# Side-chain swaps in a nanobody against a 3-hydroxyisobutyrate dehydrogenase-like protein

The surface this nanobody covers is mostly helical, with exposed leucines and alanines set among glutamines, lysines and histidines, and a few loop residues alongside. It belongs to a 3-hydroxyisobutyrate dehydrogenase-like NAD-binding domain-containing protein from flowering plants (Mesangiospermae).

Target sequence: MGKVSYMGGSGKGQFAKLGNQITIASTMVGLVEDMIYAHKAGLDVGMFVSAISTGAAGSKSLDSHGNRILQRDFEARFYVNHFAKDLGICLKECERMGLALPGLALAQQLYLSLKAHGEGNFGIQALILALERLNNVKLENTGSSNV

Starting nanobody: EVQLVESGGGVVQPGGSLRLSCAASGFTVMTNPLYWYRQAAGIERELIASILLLNLTWYVKSVKGRFTISRDNSENTMYLQMNSLRAEDTGLYYCAKIIEDSEDDSTNDLDENLYWGQGTLVTVSS

Modelled complex:
């Protein structure tokens, strides 16, 4: 949903919020997968994040969460439980509208796995934990934090 | 109405095998993430295996390589194949599905976040 809903009333703000969450969901998957890749490839993940943050691969999500992930800081600014709920609502609305959004479906299931692990009260940057489990890796001791 | 019914538990000797079943209704097994938990006496439920979209699977370290999660669309059923069973595998085994719209954003209370089956008992003893 990039545009104002034609339905009036209190639902417009929620539709715009859901559209925002769809973008963030796929962005979060992309950045945590890339951090896992960089780690497995033997890169200094902190230097890698810094290098890509100013280019086309950069995002506000990477700026907000990249260093927190590296420092294992999962304190919530925005809860996994809340985000997973928003993504579920998006998927239900897509069903009603006849839309198929495969990236949203994948992201939602990865966030649900955090809830199954009792991590629903972590921040959405905890998505890295789901990817670490799937790949049997852990980013601990990757090294540099920015200055 | 989401329902989950576990079966296949029993008494088995160490080194033996069991296959657990989780019959689902109210949703499609193949398109929903599903989980196995176990609970030993006096201990909290432990997540031991999961299966997600694209058959992405995860296992807790204590069961990895011995247990296999799978699902069958024609039966709308998830399975847990348990091999090389050990005494510490004794407990109630539950399948679970996430409740997607939990009431409290800050909770990690599993009972508020999941639909559960009744459980099936696995006893590993000589």
């Amino acid at each position: 949903m990039g545009k104002v809903s034609y339905m009036g009333g209190s639902g417009k703000g929620q539709f715009a919020k859901l559209g925002n969450q769809i973008t963030i969901a796929s962005t979060m998957v992309g950045l945590v997968e890339d951090m896992i890749y960089a780690h497995k490839a033997g890169l200094d993940v902190g230097m890698f994040v810094s290098a890509i943050s100013t280019g086309a691969a950069g995002s506000k999500s990477l700026d907000s969460h990249g260093n927190r992930i590296l420092q294992r800081d999962f304190e919530a600014r925005f809860y996994v439980n809340h985000f997973a709920k928003d993504l579920g609502i998006c998927l239900k609305e897509c069903e009603r509208m006849g839309l198929a959004l495969p990236g949203l479906a994948l992201a939602q299931q990865l966030y649900l796995s955090l809830k199954a692990h009792g991590e629903g009260n972590f921040g959405i940057q905890a998505l890295i934990l789901a990817l670490e489990r799937l790949n049997n890796v852990k980013l601990e001791n990757t090294g540099s934090s920015n200055v | 109405e989401v329902q989950l019914v576990e079966s296949g538990g029993g008494v088995v000797q160490p080194g033996g095998s069991l296959r657990l079943s989780c019959a689902a209704s109210g949703f499609t097994v193949m398109t929903n993430p599903l989980y196995w938990y176990r609970q030993a006496a006096g201990i909290e439920r432990e997540l031991i295996a999961s299966i997600l979209l694209l058959n992405l699977t995860w296992y807790v370290k204590s069961v990895k390589g011995r247990f296999t999660i799978s699902r069958d669309n024609s039966e709308n059923t998830m399975y847990l194949q348990m091999n090389s069973l050990r005494a510490e595998d004794t407990g109630l085994y539950y399948c679970a599905k996430i409740i997607e719209d939990s009431e409290d954003d800050s909770t990690n209370d599993l009972d508020e976040n999941l639909y559960w089956g009744q459980g099936t008992l696995v006893t590993v003893s000589s």

All structures and binding effects here, however reasonable they look, are computed rather than measured. Numbering runs sequentially along each chain, with no antibody scheme applied. Each trial is compared with the parent, meaning the best design up to that point.

## Trial 1: Y35R and S106D

Y35R in CDR1 with S106D in CDR3 is predicted to be strongly deleterious. In the parent, Tyr35 rests on target Ser113 and Ala116, and Ser106 lies against target Tyr79. The variant cannot be placed reliably. Putting charges against uncharged partners may be the problem, but either swap could be responsible.

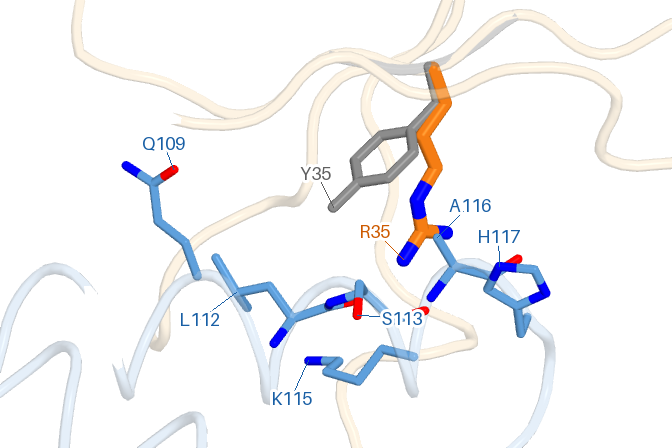
Y35R laid onto the parent's pose, with the old side chain gray, the new one orange, and target residues including Ser113 and Ala116 blue. Each close-up shows one of several predicted models, with close polar atoms joined by dashes; the description keeps to bonds found in a majority of the models.

## Trial 2: L56I

The calculation favors L56I in CDR2, and this variant becomes the parent. Both side chains touch target Leu134, while elsewhere binder Asp101 gains a salt bridge to target Lys85. Isoleucine branches closer to the backbone and may fit this hydrophobic spot better, though the local contacts show no clear cause.

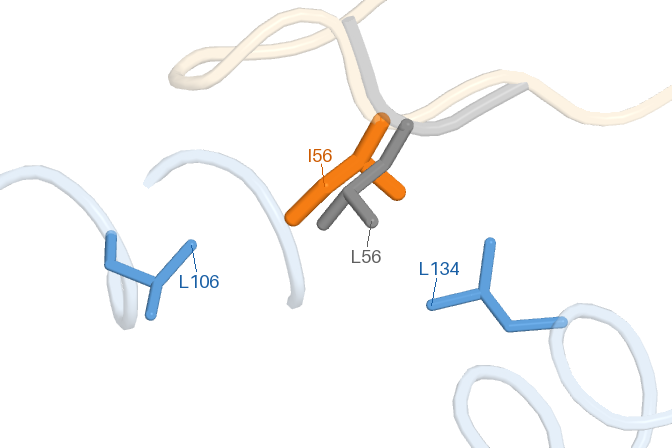
L56I beside target Leu106 and Leu134.

## Trial 3: I56F

With I56F, the modelled interaction gets much weaker. The parent's Ile56 meets target Leu134, whereas phenylalanine gives no dependable complex. Leucine and isoleucine are both accommodated, so the rigid ring is probably too large or the wrong shape, despite being hydrophobic.

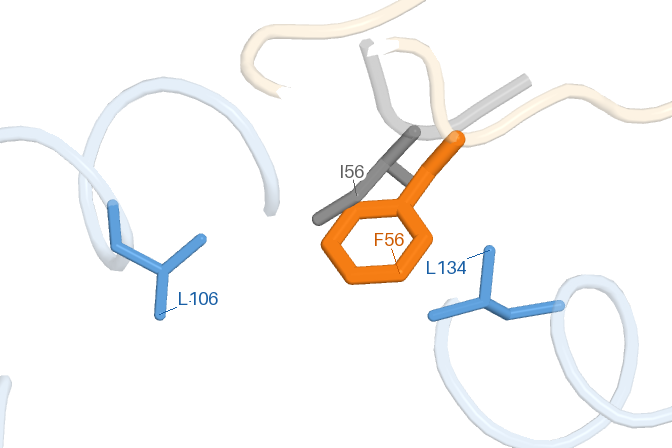
I56F with target Leu106 and Leu134.

## Trial 4: T107I and N108R

The CDR3 pair T107I and N108R is heavily disfavored. The parent's Thr107 hydrogen-bonds through its backbone to target Asn81, and its Asn108 sits against target loop residues Gly118 and Asn121. The variant's placement is uncertain. Arginine might crowd that loop, or isoleucine might disturb the shape of CDR3.

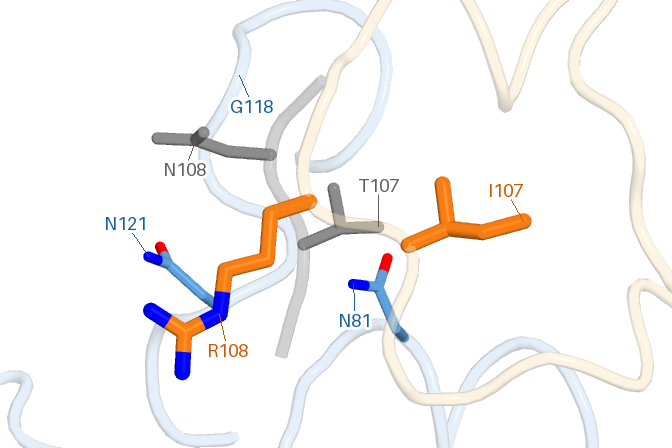
T107I and N108R overlaid on the parent's pose, near target Asn81, Gly118 and Asn121.

## Trial 5: Y35H and I98M

Combining Y35H with the CDR3 swap I98M weakens the modelled interaction sharply, leaving no trustworthy pose. Binder Tyr35 and Ile98 both touch target Ala116 in the parent, with Ile98 also reaching target Leu112 and Lys115. A smaller, more polar ring and a flexible methionine may cover this helix less well, although their effects cannot be separated.

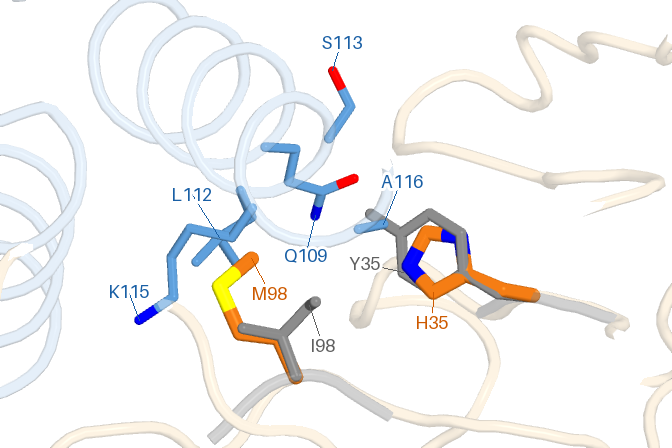
Y35H and I98M on the parent's pose, facing target Leu112, Ser113, Lys115 and Ala116.

## Trial 6: L53I and I98V

L53I in CDR2 with I98V is predicted to be beneficial, and both are carried forward. Binder Ile53 retains leucine's contacts with target Ala105 and Leu106 and the backbone hydrogen bond to target Gln109, and now also nestles against that glutamine. Binder Val98, though smaller, still reaches target Leu112, Lys115 and Ala116. The pair plausibly refines the fit, but neither swap can take the credit alone.

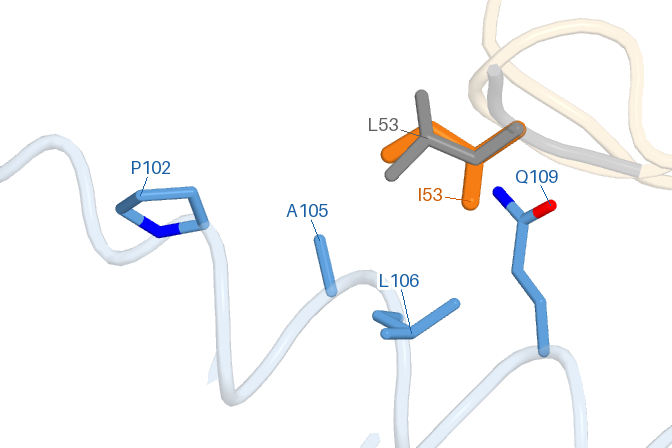
L53I among target Ala105, Leu106 and Gln109.

## Trial 7: Y35D

On its own, Y35D is strongly disfavored by the calculation. The binder's ring over target Ser113 and Ala116 gives way to a short carboxylate, and no convincing complex results. Lost aromatic coverage and the cost of burying a charge are likely reasons. Losing tyrosine could therefore also explain trials 1 and 5.

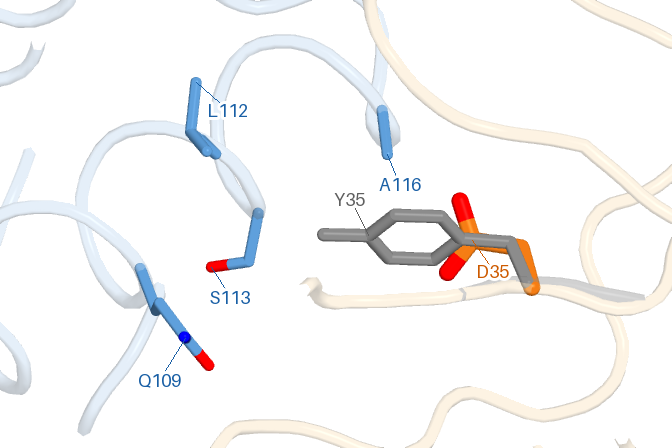
Y35D placed on the parent's pose, near target Ser113 and Ala116.

## Trial 8: L52S

The CDR2 swap L52S is predicted to be highly deleterious. The parent's Leu52 leans on target Gln109 and Leu110, while the serine variant has no well-defined position on the target. A small hydroxyl side chain presumably cannot replace leucine's nonpolar bulk.

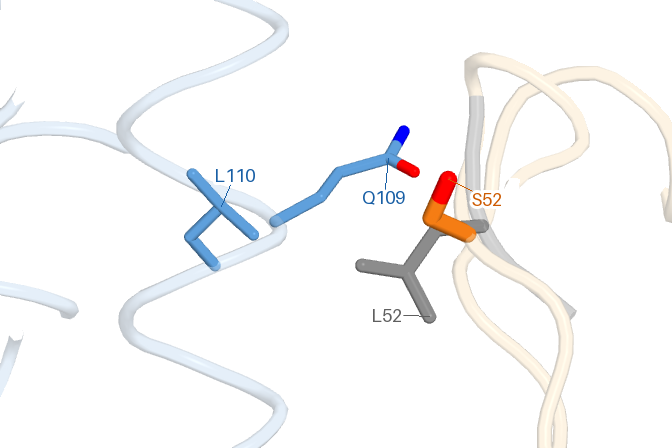
L52S superimposed on the parent's pose, beside target Gln109 and Leu110.

## Trial 9: V98D and E100L

The modelled interaction gets far weaker with V98D and E100L in CDR3, and the pose becomes unreliable. Both parent residues touch target Leu112, and binder Glu100 also hydrogen-bonds to target Gln108. Aspartate brings charge to a largely nonpolar contact, and leucine cannot make that side-chain hydrogen bond, so either could be costly.

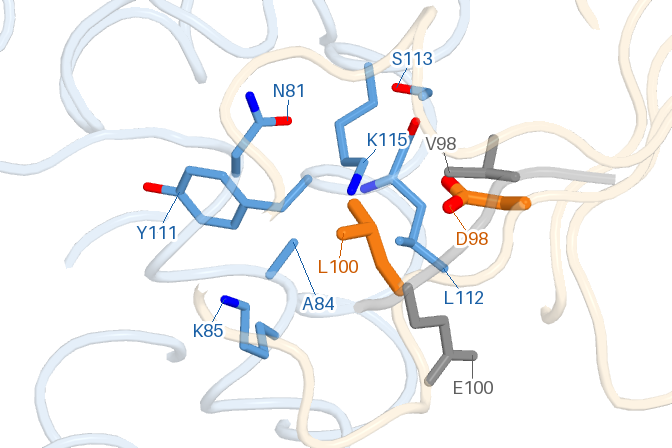
V98D and E100L on the parent's pose, with target residues including Lys85, Leu112 and Lys115.

## Trial 10: P33L

The calculation strongly disfavors P33L in CDR1. Leucine keeps proline's contacts with target Gln109 and Leu112 and adds target Ser113, which binder Tyr35 stops touching. Binder Trp58 also gains contact with target Leu134. Leucine may nudge the tyrosine aside, or the loop may miss proline's rigidity. Added contacts need not mean a better fit.

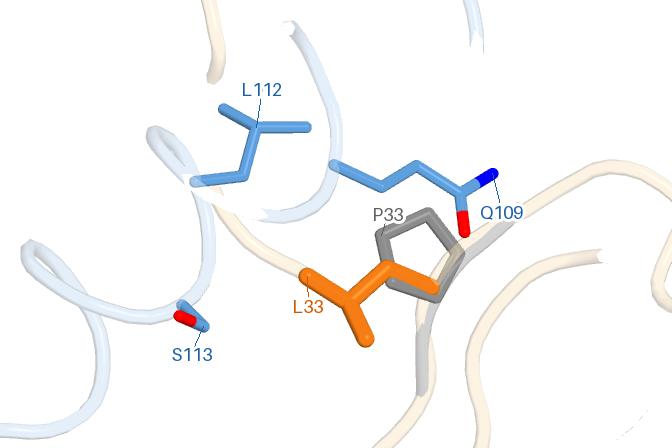
P33L against target Gln109, Leu112 and Ser113.

## Trial 11: I53L and N113I

Pairing the reversion I53L with N113I in CDR3 is predicted to be deleterious. Binder Leu53 keeps the same contacts with target Ala105, Leu106 and Gln109, and binder Ile113 touches target Lys115 as asparagine does. These contacts do not explain the decline.

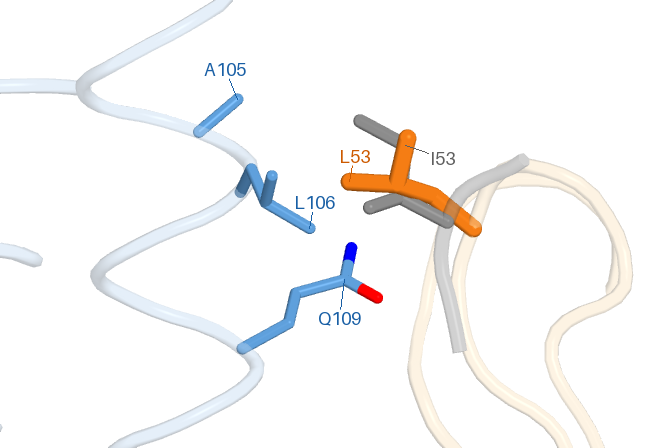
I53L next to target Ala105, Leu106 and Gln109.

## Trial 12: D105V and S106Y

D105V with S106Y in CDR3 is heavily disfavored and yields no credible pose. The parent's Asp105 forms a salt bridge to target Lys85, a hydrogen bond to target His82 and a backbone hydrogen bond to target Asn81. Like binder Ser106, it also touches target Tyr79. Valine lacks the carboxylate this network probably needs, and the new tyrosine may add crowding.

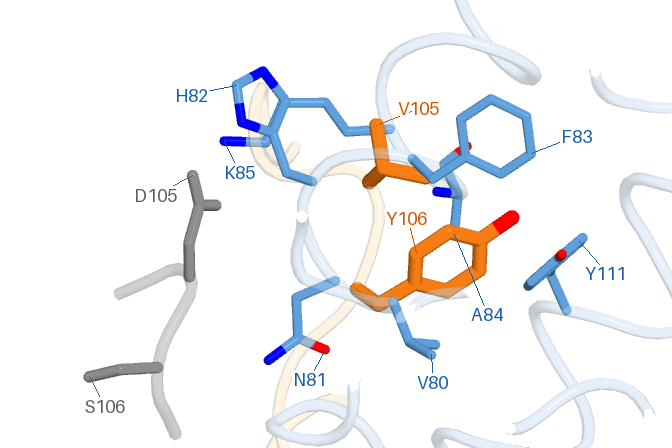
D105V and S106Y laid over the parent's pose, near target Asn81, His82 and Lys85.

## Trial 13: N113I

With N113I alone, the modelled interaction gets weaker. The contact with target Lys115 persists, but binder Leu52 loses touch with target Gln109 and Leu110, suggesting a shift in how the nanobody sits. This swap could account for trial 11, so the effect of I53L remains unresolved.

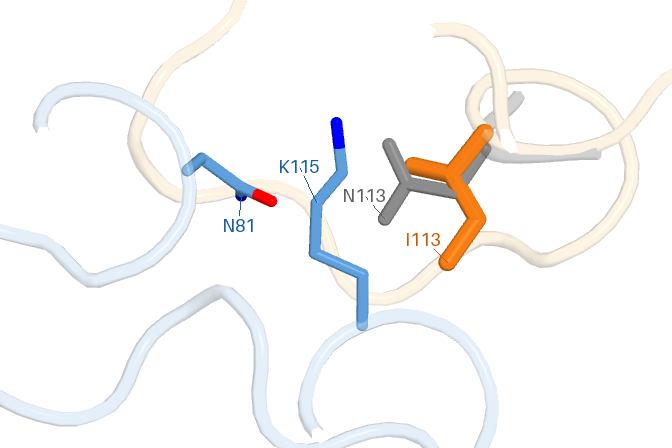
N113I with target Asn81 and Lys115.

## Trial 14: V98Y and D105L

Together, V98Y and D105L are predicted to be very deleterious, and the variant cannot be positioned with confidence. Tyrosine may overfill valine's place against target Leu112, Lys115 and Ala116. Leucine cannot reproduce aspartate's polar bonds to target His82 and Lys85. Either or both may matter.

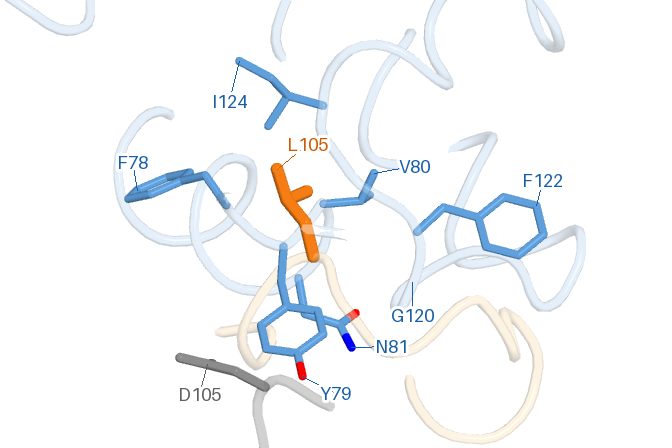
D105L set onto the parent's pose, near target Tyr79, Val80 and Asn81.

## Trial 15: I56E and E100W

I56E with E100W greatly weakens the modelled interaction, and no reliable arrangement emerges. Glutamate puts a charge where isoleucine meets target Leu134. Tryptophan adds bulk by target Leu112 and removes the carboxylate that bonds to target Gln108. Both are plausible mismatches, but neither is tested alone.

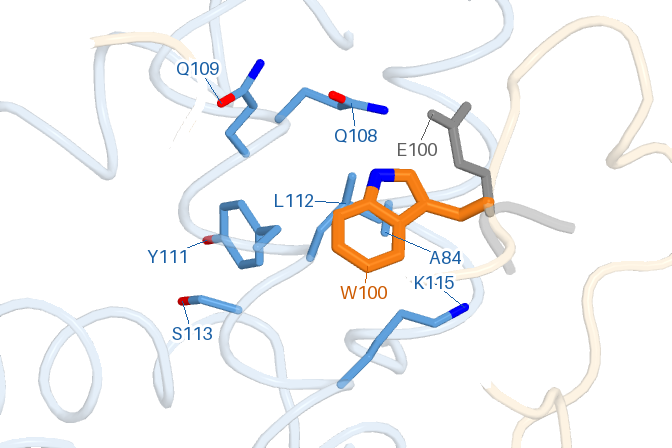
E100W on the parent's pose, with target residues including Gln108 and Leu112.

## The resulting design

The best of the series is the trial 6 variant, carrying L53I, L56I and I98V. The calculation favors it strongly over the start, with moderate confidence in the predicted interface.

Final sequence: EVQLVESGGGVVQPGGSLRLSCAASGFTVMTNPLYWYRQAAGIERELIASILILNITWYVKSVKGRFTISRDNSENTMYLQMNSLRAEDTGLYYCAKVIEDSEDDSTNDLDENLYWGQGTLVTVSS

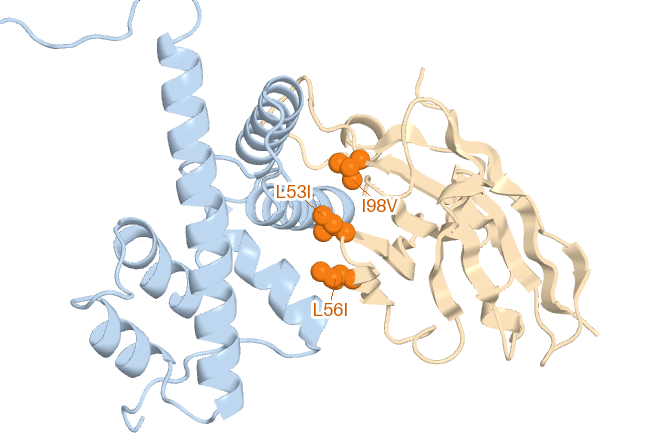
The whole final complex, with the target pale blue, the binder pale orange and the L53I, L56I and I98V side chains as orange spheres.

## What this target wants from a binder

Along the helices, the predictions favor aliphatic binder side chains of modest size: Leu52 on target Gln109 and Leu110, Ile53 on target Ala105 and Leu106, Ile56 on target Leu134, and Val98 on target Leu112, Lys115 and Ala116. In CDR1 they favor keeping Pro33, along with the Tyr35 ring over target Ser113 and Ala116.

Further along CDR3, the favored chemistry is polar: Glu100 for target Gln108, Asp105 for target His82 and Lys85, and Asn113 beside target Lys115. Support for the two acids, and for small polar residues at binder positions 106 to 108, comes only from paired swaps.

The predictions argue against adding charge to nonpolar contacts, enlarging binder residues 33 or 56, shrinking binder Leu52 to serine, and making the polar stretch of CDR3 hydrophobic. They favor small changes in size and branching that preserve each contact's chemistry.